Q: What are the target and the starting design?

A: The target is a glutaredoxin family protein from Nitrospinota, and the design is a 92-residue minibinder. Every structure and outcome here is predicted, not measured.

Q: The target reads: MPITLEILTKKDCCLCDDAKIIIDRVLQDYDARLIITDIESDNDLFEQYKEKIPVLKINEAEHFVFKVHEITLRKKLDKILRQEK

The starting binder reads: SSYLRVAKIVLDRGRHYVYLVVRRLKSKRRRIYRLLFALYSEEEEESRALPAIDVEADSEEELERKAVEAAREVAREVARELGVPAEPRLRR

Predicted structure:
Amino acid sequence: MPITLEILTKKDCCLCDDAKIIIDRVLQDYDARLIITDIESDNDLFEQYKEKIPVLKINEAEHFVFKVHEITLRKKLDKILRQEK
Amino acid sequence: SSYLRVAKIVLDRGRHYVYLVVRRLKSKRRRIYRLLFALYSEEEEESRALPAIDVEADSEEELERKAVEAAREVAREVARELGVPAEPRLRR
């Protein structure tokens, strides 16, 4: 079962850009798919997340707000892969 | 960038961080800023949003002073909730 990362973002968001850099670096080492979700594409998403971006979800659960911690992200992905063996 | 400032407060030797993000609110009469907080806990390996605080400031010096004080207050509340030392350290 593939791991799905989803980052909730918007345009003109420097923290979102920083988070994407970290995620792209991690994904070089993991078989996971990335979904980039623009919260401005949906009014309910915008109202829910406009003061909380970026948010990184792993398999539909929220794990990081504002900052993605690379070492922790790698640990979470390692754990998921161990459990799926 | 929609966020004016980003800072963090380190707790318990880096096991926890309180992130501070500052936005200016649109107001015709007053300079009001929203201070947004999130807690990252290494032990839980997750972040969560904390309640926001609005402050009024007429200068960058006043904004920084109020933001630092609010962040320290939030960090002290978090430290008590987590049962860790209440001596926060501000980092950029």
């Amino acid at each position: 079962m593939p791991i799905t990362l989803e980052i909730l973002t918007k345009k003109d968001c420097c923290l979102c850009d920083d988070a994407k850099i970290i995620i792209d670096r991690v994904l070089q080492d993991y078989d996971a798919r990335l979904i980039i979700t623009d919260i401005e594409s949906d009014n309910d998403l915008f109202e829910q997340y406009k003061e909380k971006i970026p948010v990184l979800k792993i398999n539909e659960a929220e794990h990081f707000v504002f900052k993605v911690h690379e070492i922790t992200l790698r640990k979470k992905l390692d754990k998921i892969l161990r459990q799926e063996k | 960038s929609s966020y004016l400032r980003v800072a963090k407060i380190v707790l318990d030797r880096g096991r926890h961080y309180v992130y501070l993000v500052v936005r200016r609110l649109k107001s015709k009469r007053r300079r009001i800023y929203r201070l947004l907080f999130a807690l990252y806990s290494e032990e839980e390996e997750e972040s969560r949003a904390l309640p926001a605080i609005d402050v009024e400031a007429d200068s960058e010096e006043e904004l920084e002073r109020k933001a630092v004080e609010a962040a320290r207050e939030v960090a002290r509340e978090v430290a008590r909730e987590l049962g860790v030392p209440a001596e926060p350290r501000l980092r950029r």

How do they sit together?

A: The binder's fourth strand pairs with a target strand, backbone to backbone, through binder S47 and target H63. Binder Y3, V6, V21, L36 and A38 cover a hydrophobic patch formed by target L15, I53, V65 and F66. Binder Y17, Y19 and Y40 gather around target H69, while binder R23 and R34 form salt bridges with target E51.

Q: The first trial is E42→V, at a binder loop residue with no steady target contact. Would binding be better or worse?

A: Worse, by prediction. No reliable bound arrangement emerges, and the contacts don't explain why.

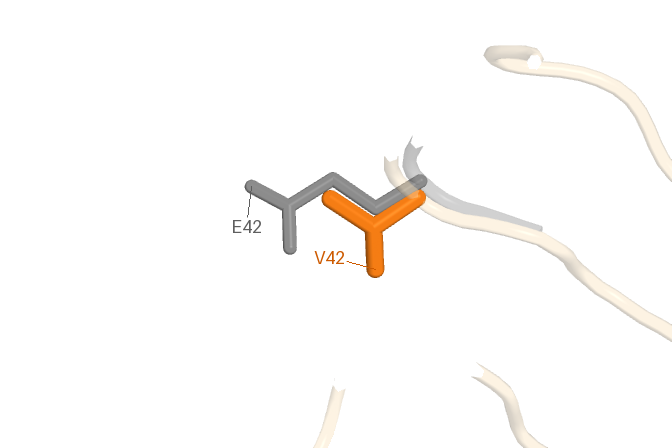
E42→V, with no target residue near enough to draw; close-ups show old side chains gray, new ones orange and target residues blue. The close-ups each come from a single predicted structure, whose polar contacts are dashed; the text follows the consensus of the predictions, so the two can differ.

Q: Binder V21 touches target L15 and F66, and binder R34 pairs with target E51. True or false: V21→I/R34→L would outperform the start.

A: False; it is predicted to underperform badly, with no dependable placement. Crowding or the loss of a salt bridge could be responsible.

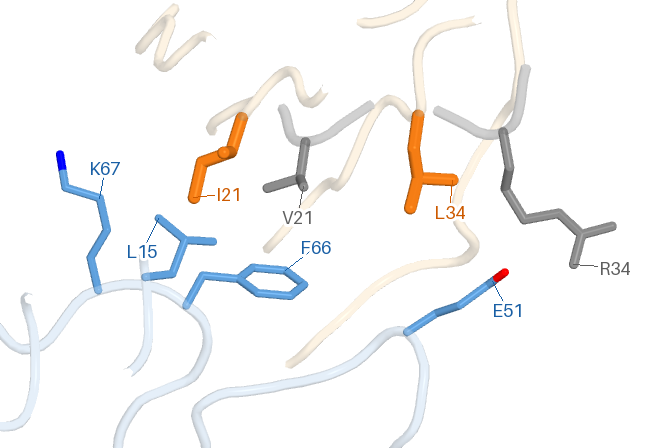
V21→I/R34→L beside target L15, E51, F66 and K67.

Q: Binder Y3, Y19 and Y40 hydrogen-bond to target I53, H69 and T72, respectively. Does Y3→L/Y19→L/Y40→D leave binding intact?

A: No, predicted binding is severely impaired, and the pose is uncertain. Removing three aromatic rings probably costs both packing and hydrogen bonds.

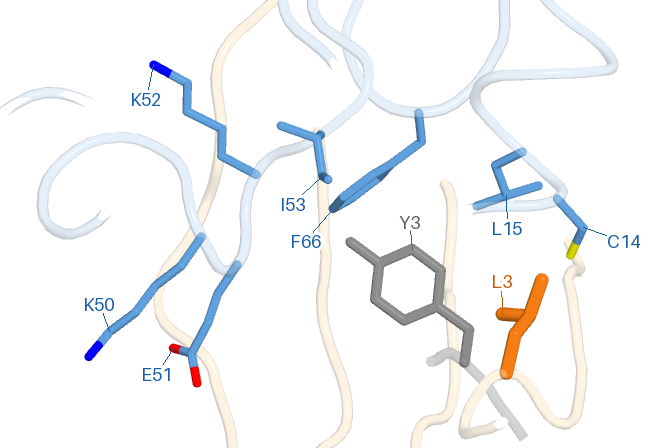
Y3→L near target L15, I53 and F66.

Q: Binder V6 rests against target L15. Does V6→S weaken binding?

A: Yes, it is expected to. Serine only grazes target K67 and is probably too small and polar to cover the leucine.

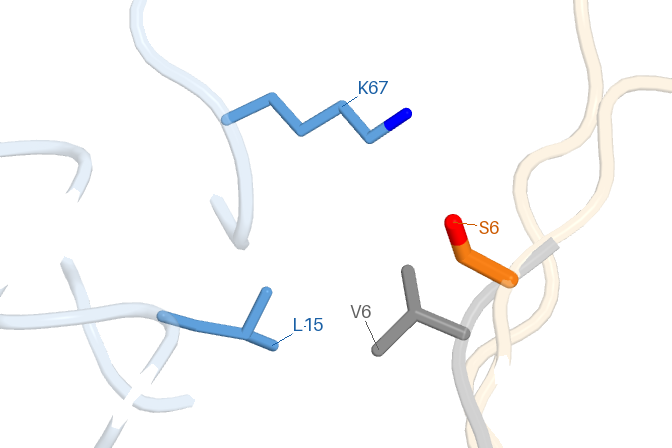
V6→S with target L15 and K67.

Q: Binder A49, on the fourth strand, touches target K52. A49→Q would impair recognition: true?

A: Not true; predicted recognition improves, making this the best design so far. Glutamine keeps that contact and reaches the backbone of target E51 with a hydrogen bond. This apparently outweighs binder S1 and S2 releasing target C14 and D12.

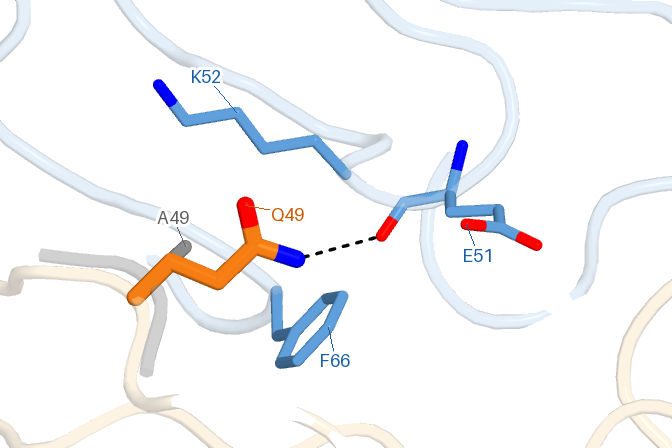
A49→Q beside target E51, K52 and F66.

Q: Binder S47 pairs with target H63 and touches target F64 and V65. Would S47→A outcompete the best design so far?

A: No, it is predicted to lose. The backbone pairing moves to target E62, and binder Y40 loses its hydrogen bond to target T72, suggesting an unfavorable shift along the strand.

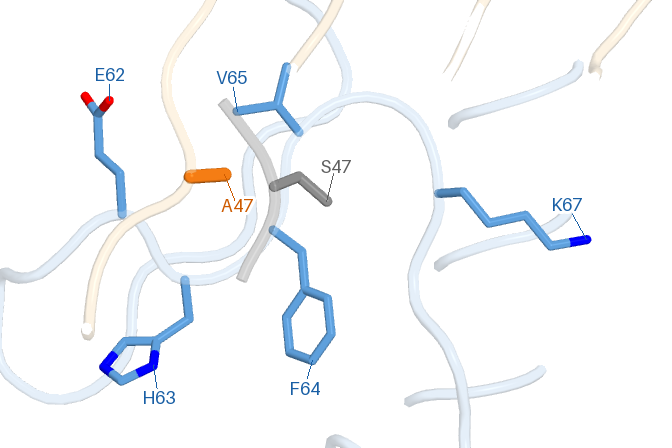
S47→A along target E62, H63, F64 and V65.

Q: Binder Y19 hydrogen-bonds to target H69, and binder R23 pairs with target E51. Is binding better or worse after Y19→F/R23→G?

A: Worse, as modelled. Phenylalanine still lies against target K67 and H69 but lacks the bonding hydroxyl, and glycine gives up the salt bridge. Either loss could matter.

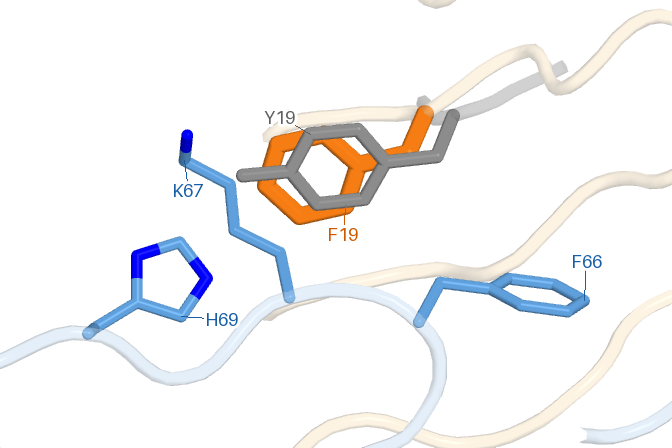
Y19→F with target F66, K67 and H69.

Q: Binder E45 contacts target T72 and K76 and forms a salt bridge with target K79. True or false: E45→D would bind better.

A: False; predicted binding is far worse, with no trustworthy pose. Aspartate keeps the charge, so the longer reach of glutamate may be what suits this target helix.

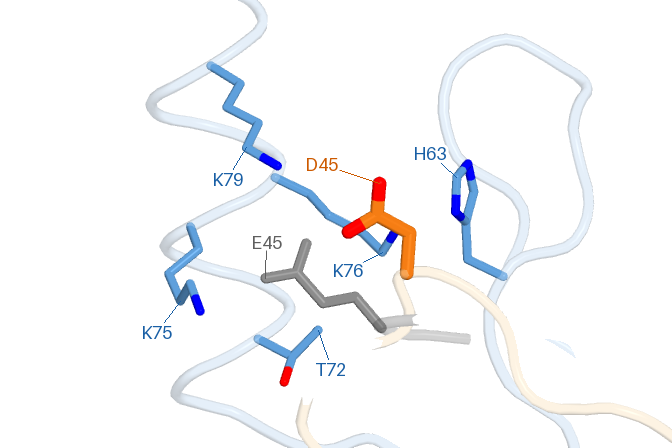
E45→D laid onto the earlier design's pose, near target T72, K76 and K79.

Q: Binder Y3 touches target L15 and I53, binder R5 has no steady partner, and binder L36 meets target E51 and F66. Does Y3→M/R5→Y/L36→Y leave binding intact?

A: No, computed binding suffers greatly. Binder Y36 adds a hydrogen bond to target E51, but neither M3 nor Y5 holds the target. Losing the loop's grip may be the cost, though no mutation is isolated.

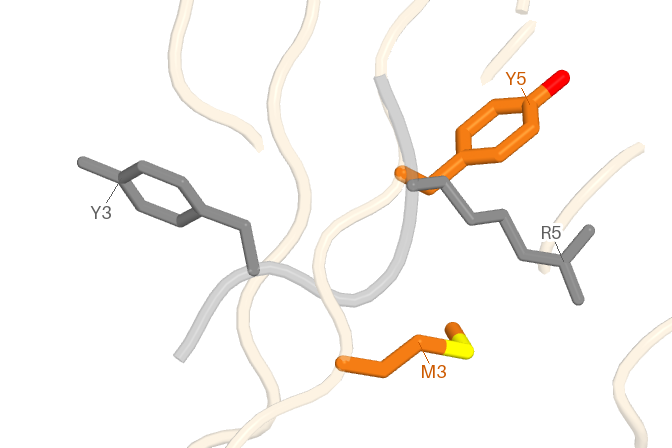
Y3→M/R5→Y, with the old binder laid onto the new pose and no target residue near enough to draw.

Q: Binder R5 is still unpartnered, Y19 meets target K67 and H69, and binder E46 bonds with target H63 and K76. Does R5→Y/Y19→N/E46→R weaken binding?

A: No, it strengthens predicted binding, and all three carry forward. Binder Y5 now lies against target K67, binder N19 hydrogen-bonds to target H69 and the V65 backbone, and binder R46 touches target A61. Plausibly, asparagine supplies close polar contacts while the new tyrosine takes over the packing.

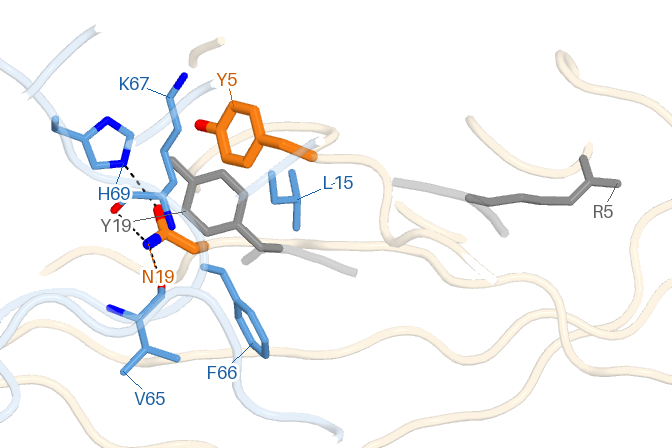
Y19→N and R5→Y near target V65, K67 and H69.

Q: Binder S47 now hydrogen-bonds to the backbones of target E62 and H63. Here S47→A would impair recognition: true?

A: True, according to the prediction. Alanine keeps the pairing with target E62 but has no hydroxyl to offer target H63, which may explain the decline here.

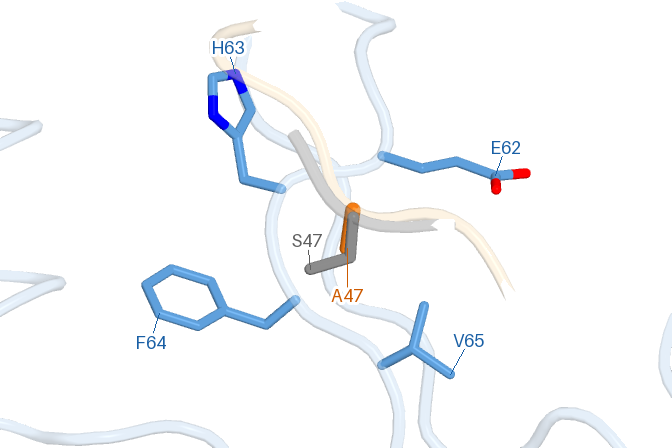
S47→A beside target E62, H63, F64 and V65.

Q: Binder E42 now brushes target K75. Would E42→V outcompete the best design so far?

A: No, it is expected to lose by a wide margin. Valine makes no steady contact. Lost charge attraction may contribute, but so faint a contact hardly explains the size of the drop.

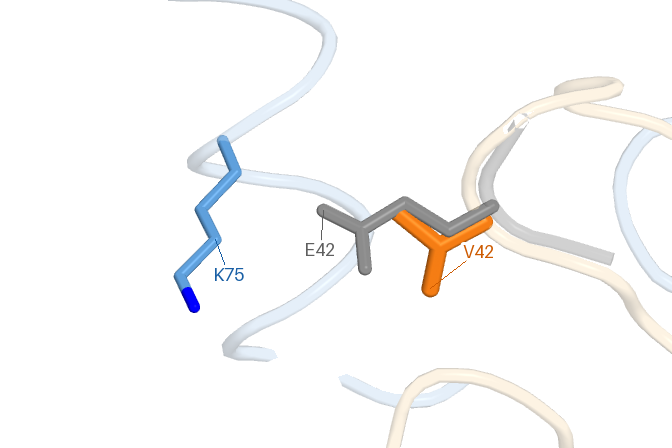
E42→V near target K75.

Q: Binder N19 bonds to target V65 and H69. Is binding better or worse after the reversal N19→Y?

A: Worse, the prediction says. Tyrosine bonds to target H69 but not to the V65 backbone, and binder Y5 and K8 lose their contacts with target K67 and H69. This supports asparagine's own contribution, perhaps partly by leaving its neighbors room.

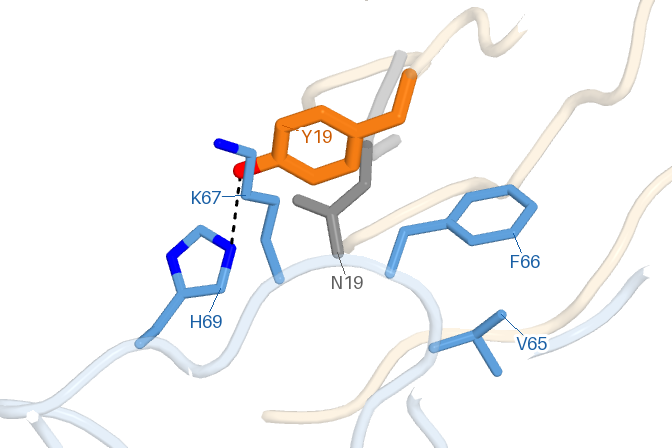
N19→Y with target V65, F66, K67 and H69.

Q: Binder Y3 touches target L15 and E51 and bonds to the target K50 backbone; binder L4 skims target L15. True or false: Y3→M/L4→A would outperform the best design so far.

A: True, it is predicted to, and both are kept. Methionine settles against target L15 and F66, while alanine still only skims the leucine. A flexible, nonpolar chain may suit this patch, though the credit cannot be divided.

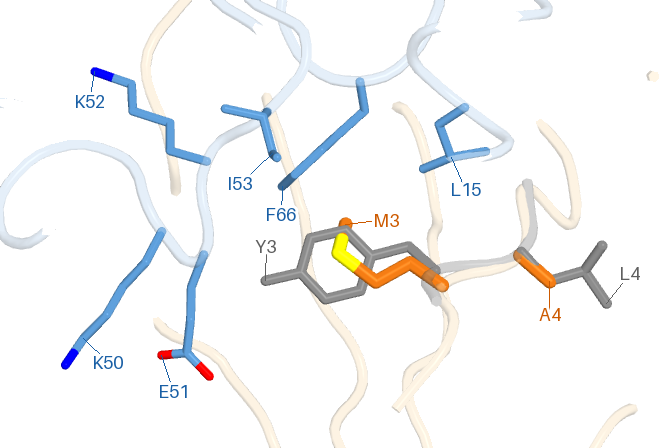
Y3→M/L4→A near target L15, K50, E51 and F66.

Q: Binder L36, on the third strand, rests on target F66. Does L36→Y leave binding intact?

A: Yes, and predicted binding improves, so it stays. Tyrosine keeps that contact and hydrogen-bonds to target E51, probably suiting a spot where nonpolar and charged surfaces meet.

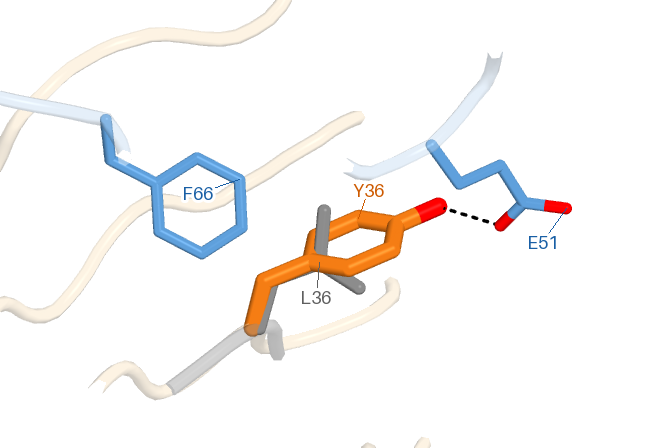
L36→Y beside target E51 and F66.

Q: Binder K8 and Y17 touch target H69, and binder R46 touches target A61. Does K8→E/Y17→H/R46→L weaken binding?

A: Yes, sharply, in the prediction. Binder E8 and H17 still contact target H69, and binder L46 meets target A61 and H63. However, binder N19 and Y40 lose hydrogen bonds to target K67 and H63, so the damage may be indirect.

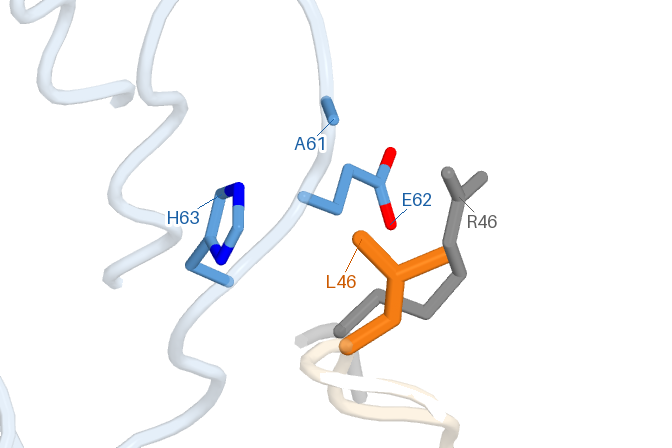
R46→L along target A61, E62 and H63.

Q: Binder E42 now forms a salt bridge with target K75. E42→V would impair recognition: true?

A: True; modelled recognition declines. Valine has no steady contact, and losing the charge pair is a likely contributor.

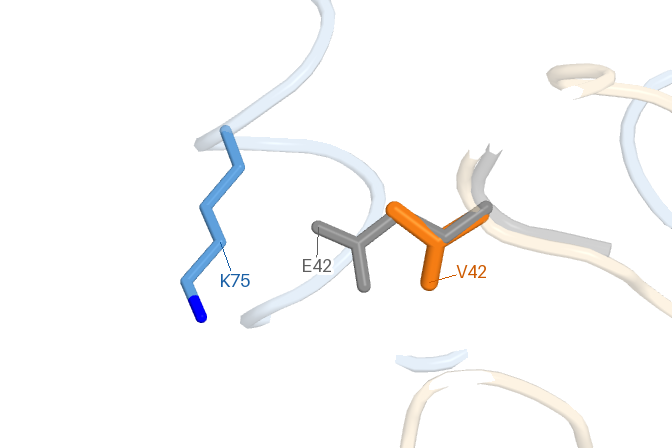
E42→V with target K75.

Q: Binder Y17 leans on target H69, and binder F37 grazes target F66. Would Y17→Q/F37→Y outcompete the best design so far?

A: No, it is predicted to lose heavily. Glutamine only brushes target H69 and T72, binder Y37 remains peripheral, and binder E42 loses its bridge to target K75. Losing the ring against the histidine may matter, but neither mutation is tried alone.

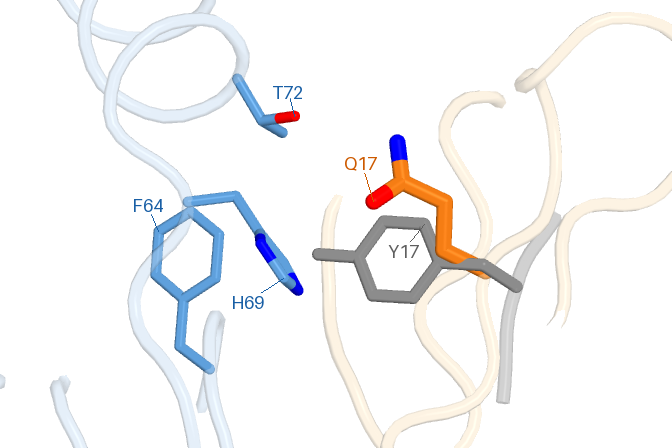
Y17→Q near target F64, H69 and T72.

Q: Which design is best overall?

A: The one carrying Y3→M/L4→A/R5→Y/Y19→N/L36→Y/E46→R/A49→Q. It is predicted to bind far better than the start, with a confidently modelled interface.

Its sequence is: SSMAYVAKIVLDRGRHYVNLVVRRLKSKRRRIYRLYFALYSEEEERSRQLPAIDVEADSEEELERKAVEAAREVAREVARELGVPAEPRLRR

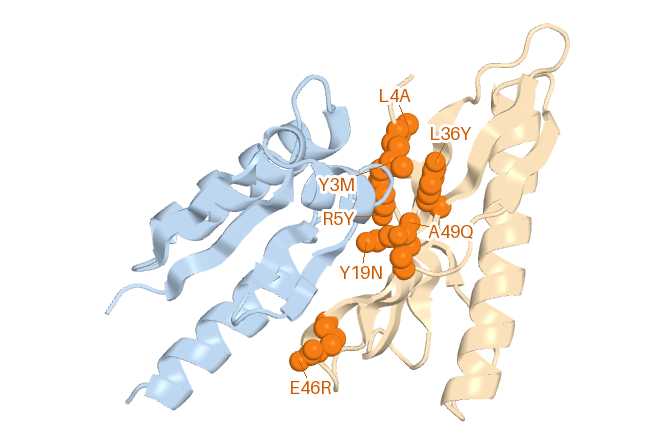
The final complex, with the target pale blue, the binder pale orange and side chains that differ from the start as orange spheres.

Q: What does this target want from a binder?

A: The predictions favor nonpolar cover for target L15, V65 and F66, supplied by binder M3, V21 and A38. They favor polar side chains that reach the target's backbone, at binder N19, S47 and Q49, and aromatic rings near target H69, at binder Y5 and Y17. Binder Y36 spans target F66 and E51, and binder Y40 bonds to target H63. Complementary charges complete the interface: binder R23 and R34 face target E51, while binder E42 and E45 face target K75, K76 and K79.

They disfavor serine at binder position 6, valine at 42, aspartate at 45 and alanine at 47. Context matters too: Y3→M, R5→Y and L36→Y fare badly together in an earlier design, yet all three belong to the best one.